Engineer: A phenylalanine in a loop is the only aromatic residue at this site, which also takes in a largely hydrophobic helix. The target is a bacterial OsmC family protein, and the binder is a nanobody.

Target sequence: MHQIVVKYEGDLRTRARHLQSGNEIVTDAPIDNHGKGEAFSPTDLASAALASCILTIMGIVGERGGMELKGTRAEVTKDMSPNPRRISSIHVKIYFKIKSR

Starting nanobody: QVQLVESGGGLVQAGGSLRLSCAASGRLHDIILIGWFRQAPGKEREFVAAIVLEDNEIYYADSVKGRFTISRDNAKNTVYLQMNSLKPEDTAVYYCAALEIIPPRNLGIRILFYWGQGTQVTVSS

The two are predicted to dock like this:
Amino acid sequence: MHQIVVKYEGDLRTRARHLQSGNEIVTDAPIDNHGKGEAFSPTDLASAALASCILTIMGIVGERGGMELKGTRAEVTKDMSPNPRRISSIHVKIYFKIKSR
Amino acid sequence: QVQLVESGGGLVQAGGSLRLSCAASGRLHDIILIGWFRQAPGKEREFVAAIVLEDNEIYYADSVKGRFTISRDNAKNTVYLQMNSLKPEDTAVYYCAALEIIPPRNLGIRILFYWGQGTQVTVSS
């Protein structure tokens, strides 16, 4: 049983549906790769997913330790390499907001 | 593995000062934050202060702002908590903790706290 369905909708756009919740995410290729830049690119989405995972797990671990982390944010930068076009690194800078729980 | 050893606890009169030390050892490359937590008898562990190692950003619990100062000595891999104007309410076991984030391998992300054994601080009236 599939957890996520992703469709190619043409024009370098995709639509991903999370089957249990019905939530959807749309991607669009970036301007520098023949897209219109009107949504997350697939590699932007991958980069954002890493940051989201870090913040979510940090929330679980940190709150068990007695920290309140609401308001913590991350700035994410991806580096791309050619031949083939790929993510070479993802930089995640965390801006903590910490207080006692 | 990361090891944290606290020292500097003790008995002090209200209004006094103590300086806690946390010596960190082991594999420290992926530690992003070191901080102090405390637990009084019958109470949950609470955050006291932390320093982010990349940029030295510092955070304090409201209950200790202006009285406690966190600092570090990179040469010794040691973090300090200077506690001034101590109150009986500050009585607790003080723990050093380190937050580790290991970059993903095979899509696994590892985020852990490492905890010291604690050092007792007792503030008498």

Analyst: Every structure and outcome here is a computational estimate, and none has been measured. Numbering is sequential along each chain, not by an antibody scheme, and all edits are in the binder. The starting design has no reliable pose.

Engineer: Is the variant with L99I, I101K, I111V and F113L, all in CDR3, predicted to be the better binder?

Analyst: No, predicted worse. It adds a charge and reshapes hydrophobic side chains, but neither design docks convincingly, so contacts cannot explain the difference.

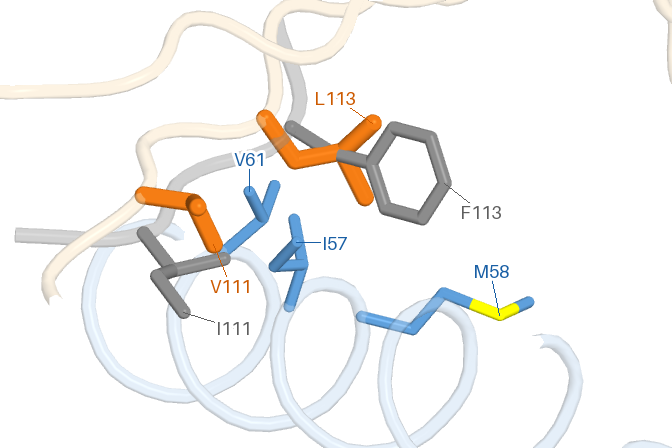
I111V and F113L near target Ile57, Met58 and Val61, with the old binder laid onto the new pose, old side chains gray, new ones orange and target residues blue. Dashes in these pictures mark polar contacts in a single prediction; only those that persist from model to model count as bonds in the text.

Engineer: Would the binder bind better or worse after L99P, I101R, I111M and F113Y?

Analyst: Worse, by prediction. Position 101 again turns positive, but the pose stays unresolved and no cause can be assigned.

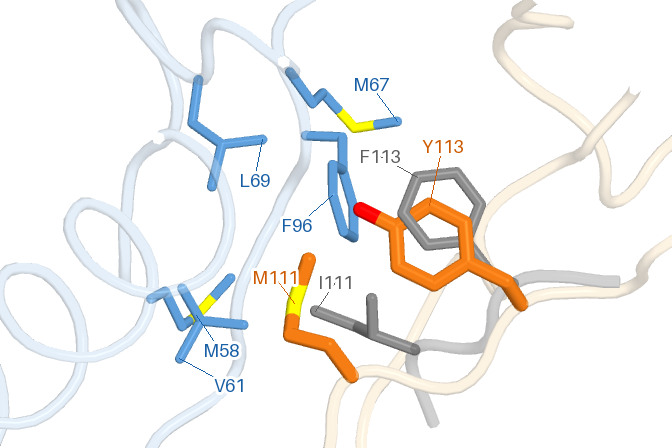
I111M and F113Y near target Met58, Val61 and Met67, with the old binder overlaid on the new pose.

Engineer: Might the variant with I101L and F113M be expected to bind more poorly?

Analyst: No; it should bind better, and it becomes the current lead. A credible pose emerges, with Leu101 against target Ile54 and Met113 against target Val61 and Met67. Both side chains plausibly suit this nonpolar surface, though their contributions cannot be separated.

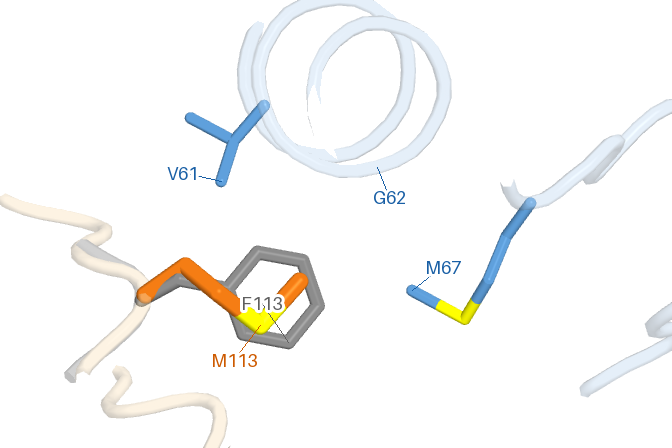
F113M beside target Val61, Gly62 and Met67.

Engineer: Categorise I32L, Y59D, L99D and L112N together: affinity-enhancing, affinity-reducing or affinity-neutral.

Analyst: Strongly affinity-reducing, as modelled, with no dependable pose. In the current lead, CDR2's Tyr59 hydrogen-bonds to the backbone of target Phe96 and rests against Phe96 and Ile98, while Leu99 meets target Met58 and Phe96. Burying aspartates there is probably costly. Ile32 and Leu112 have only marginal contacts to lose.

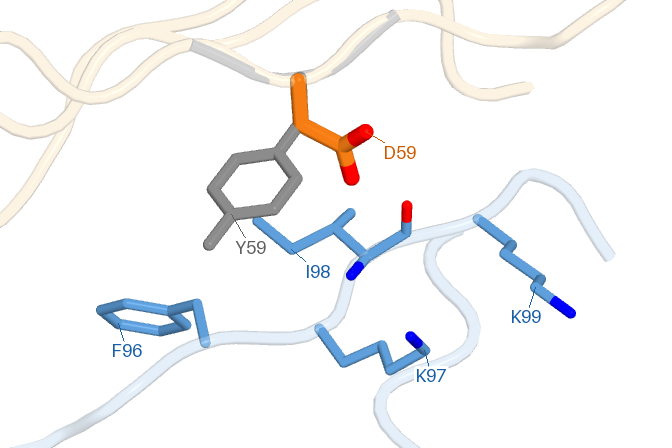
Y59D, overlaid on the earlier pose, near target Phe96, Lys97 and Ile98.

Engineer: Is the L33F, L99V, I109F, I111V variant predicted to bind better?

Analyst: No, predicted worse, and its placement is uncertain. Leu33 and Leu99 normally meet target Phe96, while Ile109 and Ile111 lie along the target helix between Leu50 and Val61. Every replacement is hydrophobic, which suggests shape matters too.

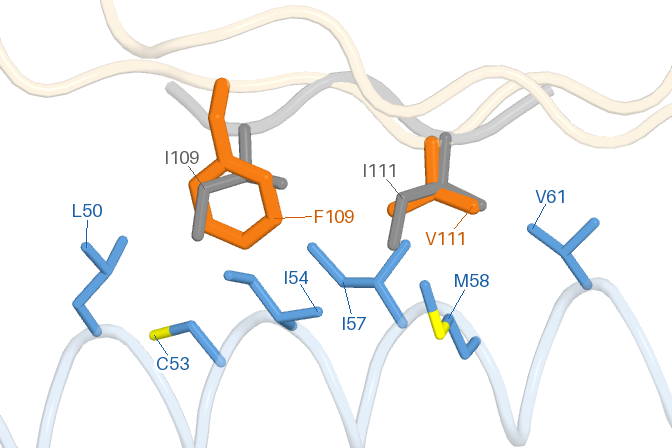
I109F and I111V along the target helix from Leu50 to Val61.

Engineer: Better or worse after L33P, E54S, N56D and M113L?

Analyst: Much worse in the prediction, with no settled pose. The edits disturb Leu33 on target Phe96, Glu54's salt bridge to target Lys93, and Met113 on target Val61 and Met67; Asn56 has no lasting contact. Proline might distort CDR1, but nothing isolates it.

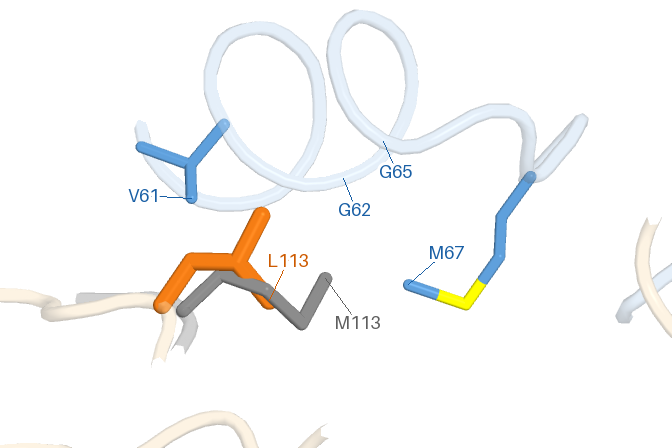
M113L near target Val61, Gly65 and Met67.

Engineer: Might L99P with P104A be expected to weaken binding?

Analyst: Yes, far poorer binding is expected, and the pose becomes unreliable. Leu99 covers target Met58 and Phe96 in the current lead, and Pro104 meets target Leu50. Adding one proline and removing another could reshape CDR3.

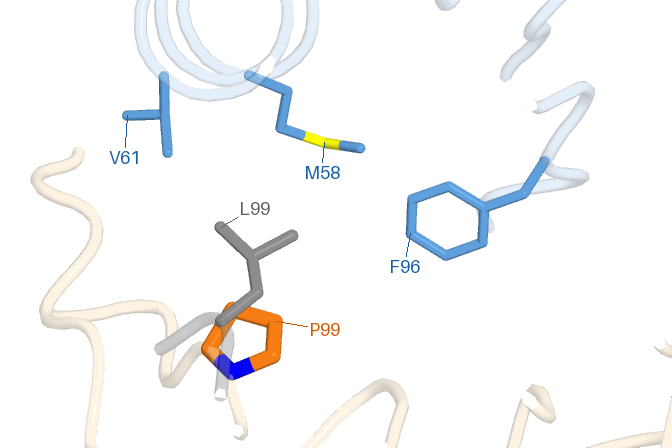
L99P near target Met58, Val61 and Phe96.

Engineer: How would you categorise I32F, L33V, P104G and L112P?

Analyst: Affinity-reducing, by computation, without a trustworthy pose. The CDR1 edits change the residues facing target Phe96. The others replace Pro104, next to target Leu50, and Leu112, which skims target Val61. Crowding or altered loop geometry could be responsible.

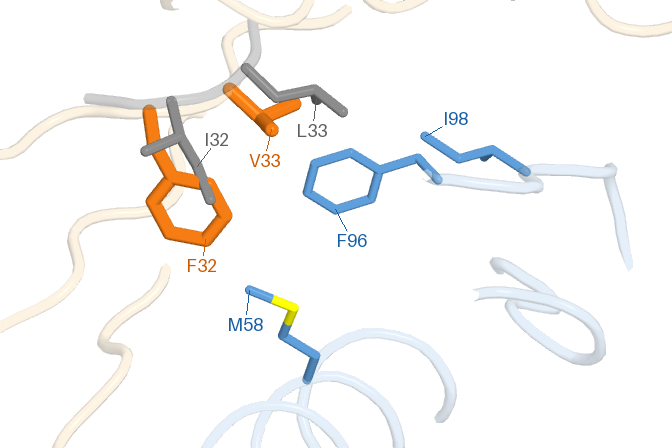
L33V and I32F near target Met58, Phe96 and Ile98.

Engineer: Is the I32L, D55G, L101V variant predicted to be the better binder?

Analyst: No, predicted worse, with docking again uncertain. It removes Asp55, which forms a salt bridge to target Lys93, shortens the side chain meeting target Ile54, and reshapes position 32 beside target Phe96. Any of these might contribute.

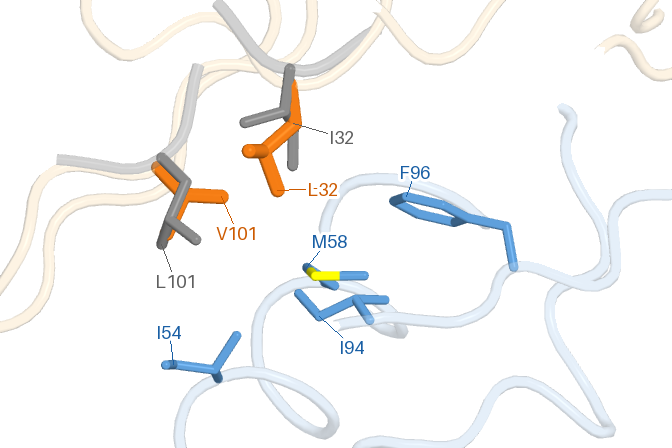
L101V and I32L near target Ile54, Met58, Ile94 and Phe96.

Engineer: Would binding be better or worse after I32V and L101M?

Analyst: Neither, it should be similar, so the current lead stays. Val32 still grazes target Phe96 but no longer Met58. Met101 trades leucine's firm contact with target Ile54 for light ones with Ile54, Met58 and Ile94, which may roughly compensate.

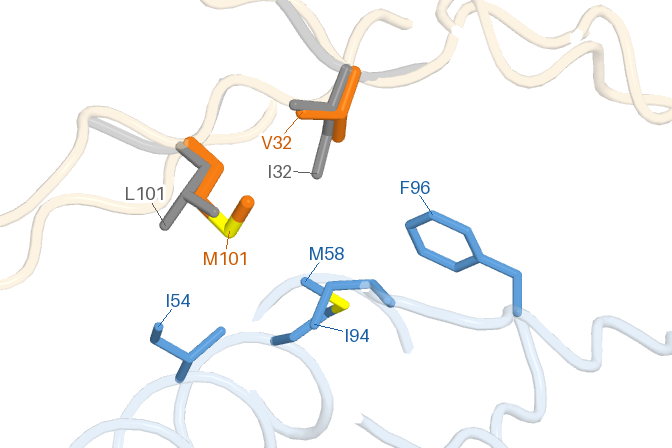
L101M and I32V near target Ile54, Met58, Ile94 and Phe96.

Engineer: Might I32M, P103V, P104S and L112D be expected to give poorer binding?

Analyst: No; this variant should bind better, and it is the new current lead. Where Ile32 only grazes the target, the longer Met32 settles against target Ile94 and Phe96. Val103 reaches target Ile54, a contact proline lacks. These gains apparently outweigh Ser104 letting go of target Leu50. Asp112, like leucine, just skims target Val61, so its charge may stay solvated.

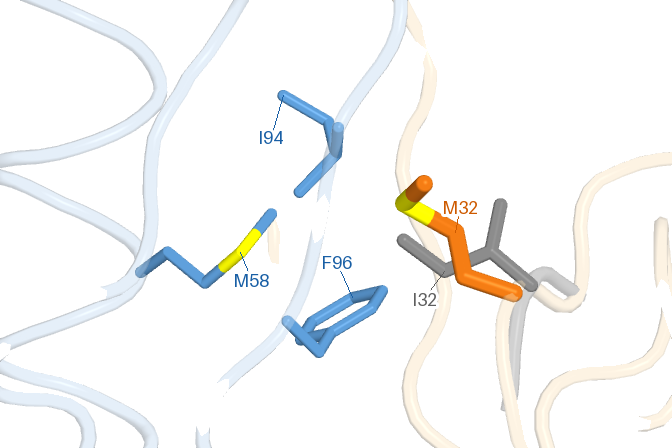
I32M near target Met58, Ile94 and Phe96.

Engineer: Categorise L33V, L107G and I111A.

Analyst: Predicted affinity-enhancing, and all three are carried forward. Val33 keeps target Phe96 and adds Ile98. Gly107 gives up a faint touch on target Leu50. Ala111 keeps target Ile57 and Val61 but releases Ile54 and Met58, and Leu101 picks up Met58. Also lost are Met32's contact with target Ile94, Leu99's with target Met58, and Asp55's salt bridge. Smaller side chains may let the surfaces seat better.

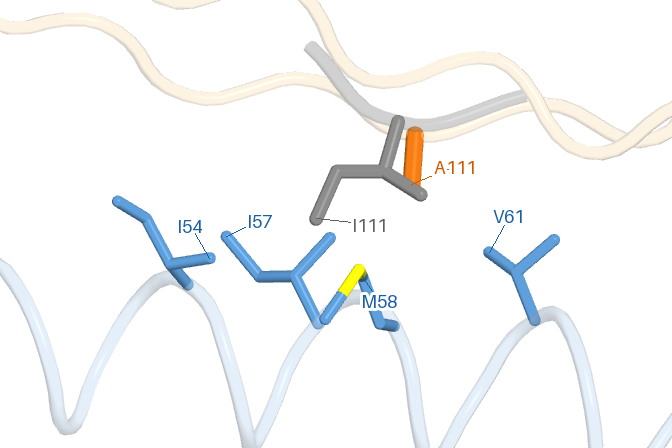
I111A facing target Ile54, Ile57, Met58 and Val61.

Engineer: Is the variant with V52M and A111F predicted to bind better?

Analyst: No, predicted far worse, with no convincing pose. CDR2's Val52 sits against target Phe96, and Ala111 against target Ile57 and Val61. Both replacements are larger and probably overfill a close fit, the phenylalanine especially.

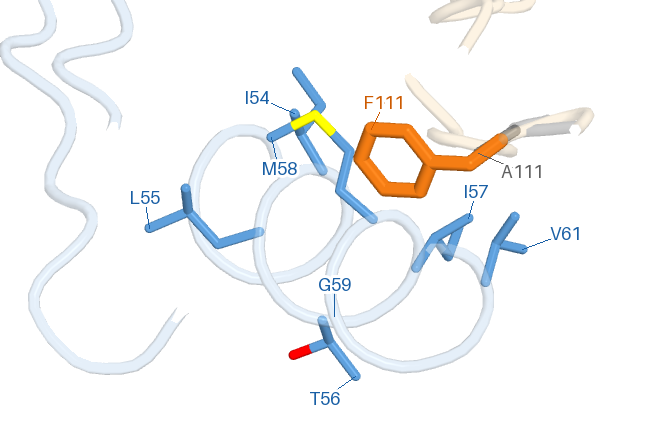
A111F, overlaid on the earlier pose, at the target helix from Ile54 to Val61.

Engineer: Better or worse after M32I and V103I?

Analyst: Worse, the prediction suggests. Position 32 still meets target Phe96, and 103 still meets target Ile54. However, Val33 loses target Ile98 and Glu54 stops resting against target Lys93, so the cost may come from a small shift in seating.

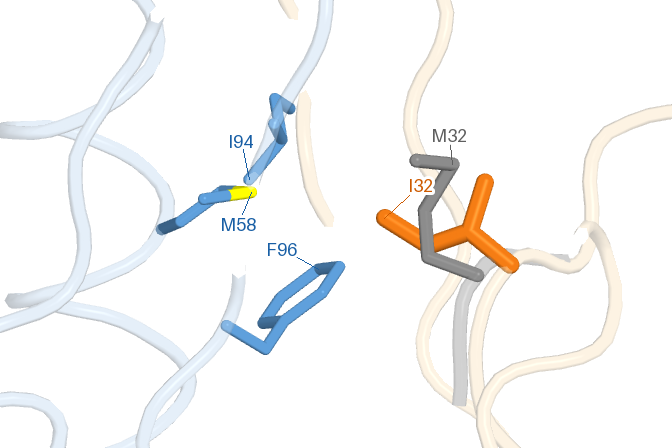
M32I near target Met58, Ile94 and Phe96.

Engineer: Might the I31V, E54S, I58T, G108R variant be expected to bind more poorly?

Analyst: No; it should bind better, and it takes over as the current lead. None of the new side chains holds a lasting contact, and Ser54 forfeits the salt bridge to target Lys93, which thus seems dispensable. Binder Ala50 gains target Ile98, and Leu99 gains target Val61, so the benefit looks indirect.

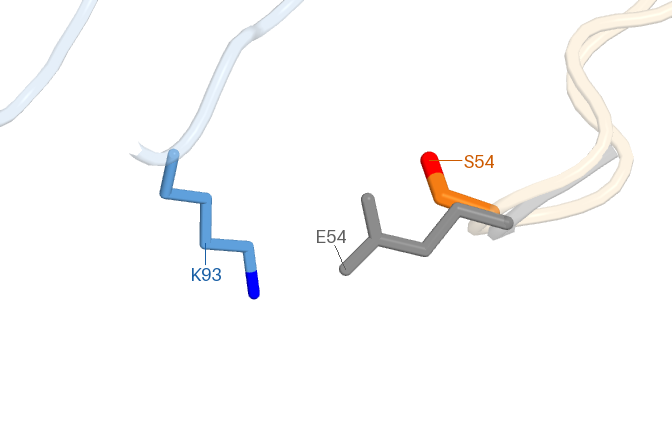
E54S near target Lys93.

Engineer: Which category fits M32L, V33F, I109M and M113R?

Analyst: Sharply affinity-reducing, as computed, and no clear pose survives. Met32 and Val33 ordinarily meet target Phe96, Ile109 covers target Leu50, Cys53 and Ile54, and Met113 covers target Val61 and Met67. A ring at 33 and a charge at 113 are plausible misfits.

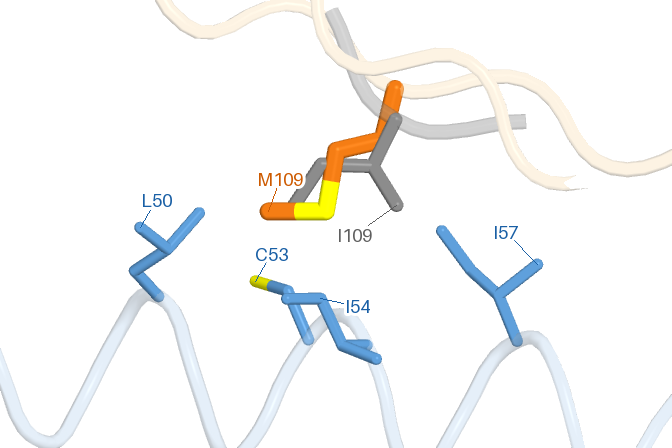
I109M near target Leu50, Cys53, Ile54 and Ile57.

Engineer: Is the H29S, L53W variant predicted to be the better binder?

Analyst: No, predicted comparable, and the current lead stands. These CDR1 and CDR2 positions have no steady hold on the target before or after, which probably explains why even tryptophan changes little.

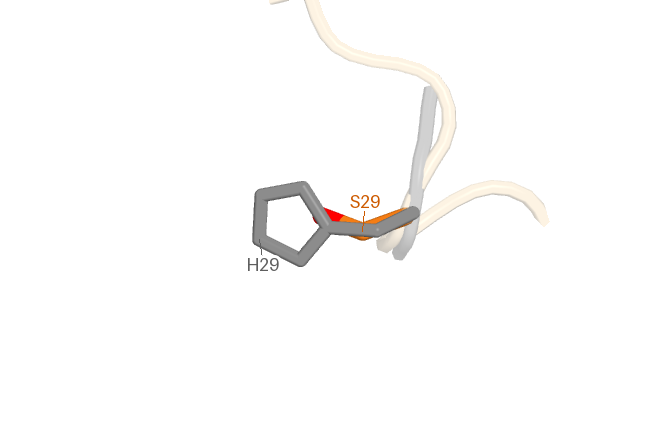
H29S, with no target residue near enough to draw.

Engineer: Would binding be better or worse after Y59T, I109V, R110Q and D112E?

Analyst: Worse, as modelled. Thr59 keeps target Ile98 but loses tyrosine's contact with target Lys97 and its hydrogen bond to the Phe96 backbone. Val109 keeps target Cys53 and Ile54, exchanging Leu50 for Ile57. Positions 110 and 112 remain peripheral, so shorter reach at 59 or 109 is the likelier cause.

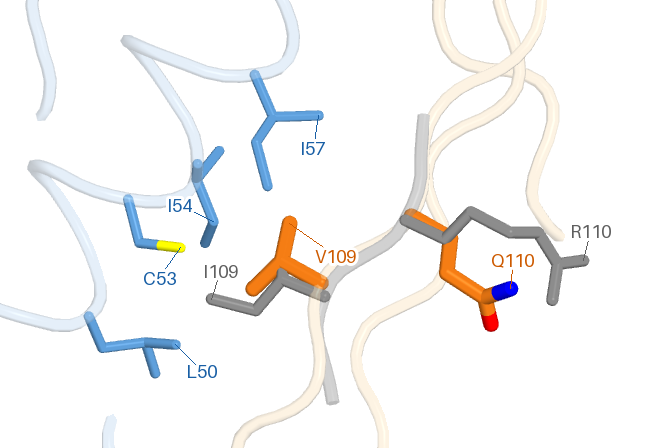
I109V and R110Q near target Leu50, Cys53, Ile54 and Ile57.

Engineer: Might L99M, L101G, R110E and A111E be expected to weaken binding?

Analyst: Yes, much poorer binding is expected, with no credible pose. Glycine removes the leucine covering target Ile54 and Met58, and Glu111 puts a charge where alanine meets target Ile57, Met58 and Val61. These seem likelier causes than altering Leu99, against target Val61 and Met67, or the marginal Arg110.

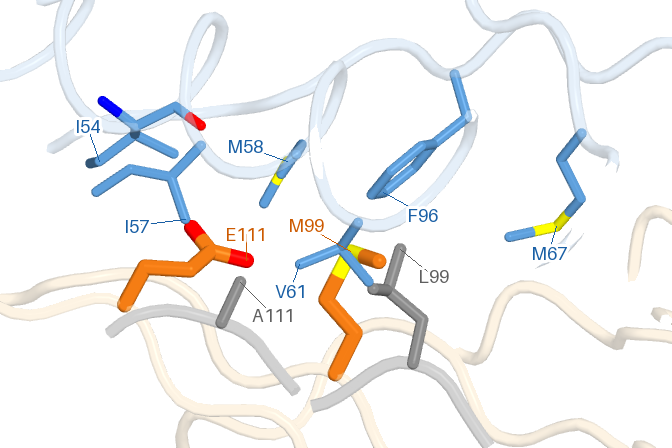
L99M and A111E, with target Ile57, Met58, Val61 and Met67 nearby.

Engineer: Which design comes out best overall?

Analyst: The current lead, which combines the edit sets beginning I101L, I32M, L33V and I31V. It is predicted to bind far better than the start, with moderate confidence in its interface.

Final nanobody: QVQLVESGGGLVQAGGSLRLSCAASGRLHDVMVIGWFRQAPGKEREFVAAIVLSDNETYYADSVKGRFTISRDNAKNTVYLQMNSLKPEDTAVYYCAALELIVSRNGRIRADMYWGQGTQVTVSS

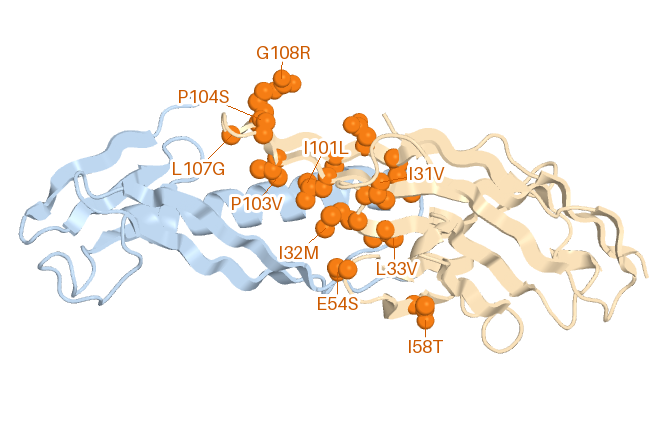
The final complex, target pale blue and binder pale orange, with side chains that differ from the start as orange spheres.

Engineer: So what does this target want from a binder?

Analyst: The predictions favor closely fitted hydrophobic side chains. Around target Phe96 and Ile98, that means binder Met32, compact Val33, Ala50 and Val52, and Tyr59 with its hydrogen bond to the target backbone. Along the target helix and Met67, it means aliphatic Leu99, Leu101, Val103 and Ile109, small Ala111 and flexible Met113. Framework Phe37, Phe47 and Trp115 add cover around target Gly65 to Met67, with Phe47 also reaching Ile98 to Ser100.

Salt bridges to target Lys93 appear optional, and peripheral position 112 tolerates charge. The predictions argue against charges at 59, 99, 101, 111 or 113, rings at 33, 109 or 111, and proline at 33 or 99. Since every variant combines edits, these preferences remain inferences.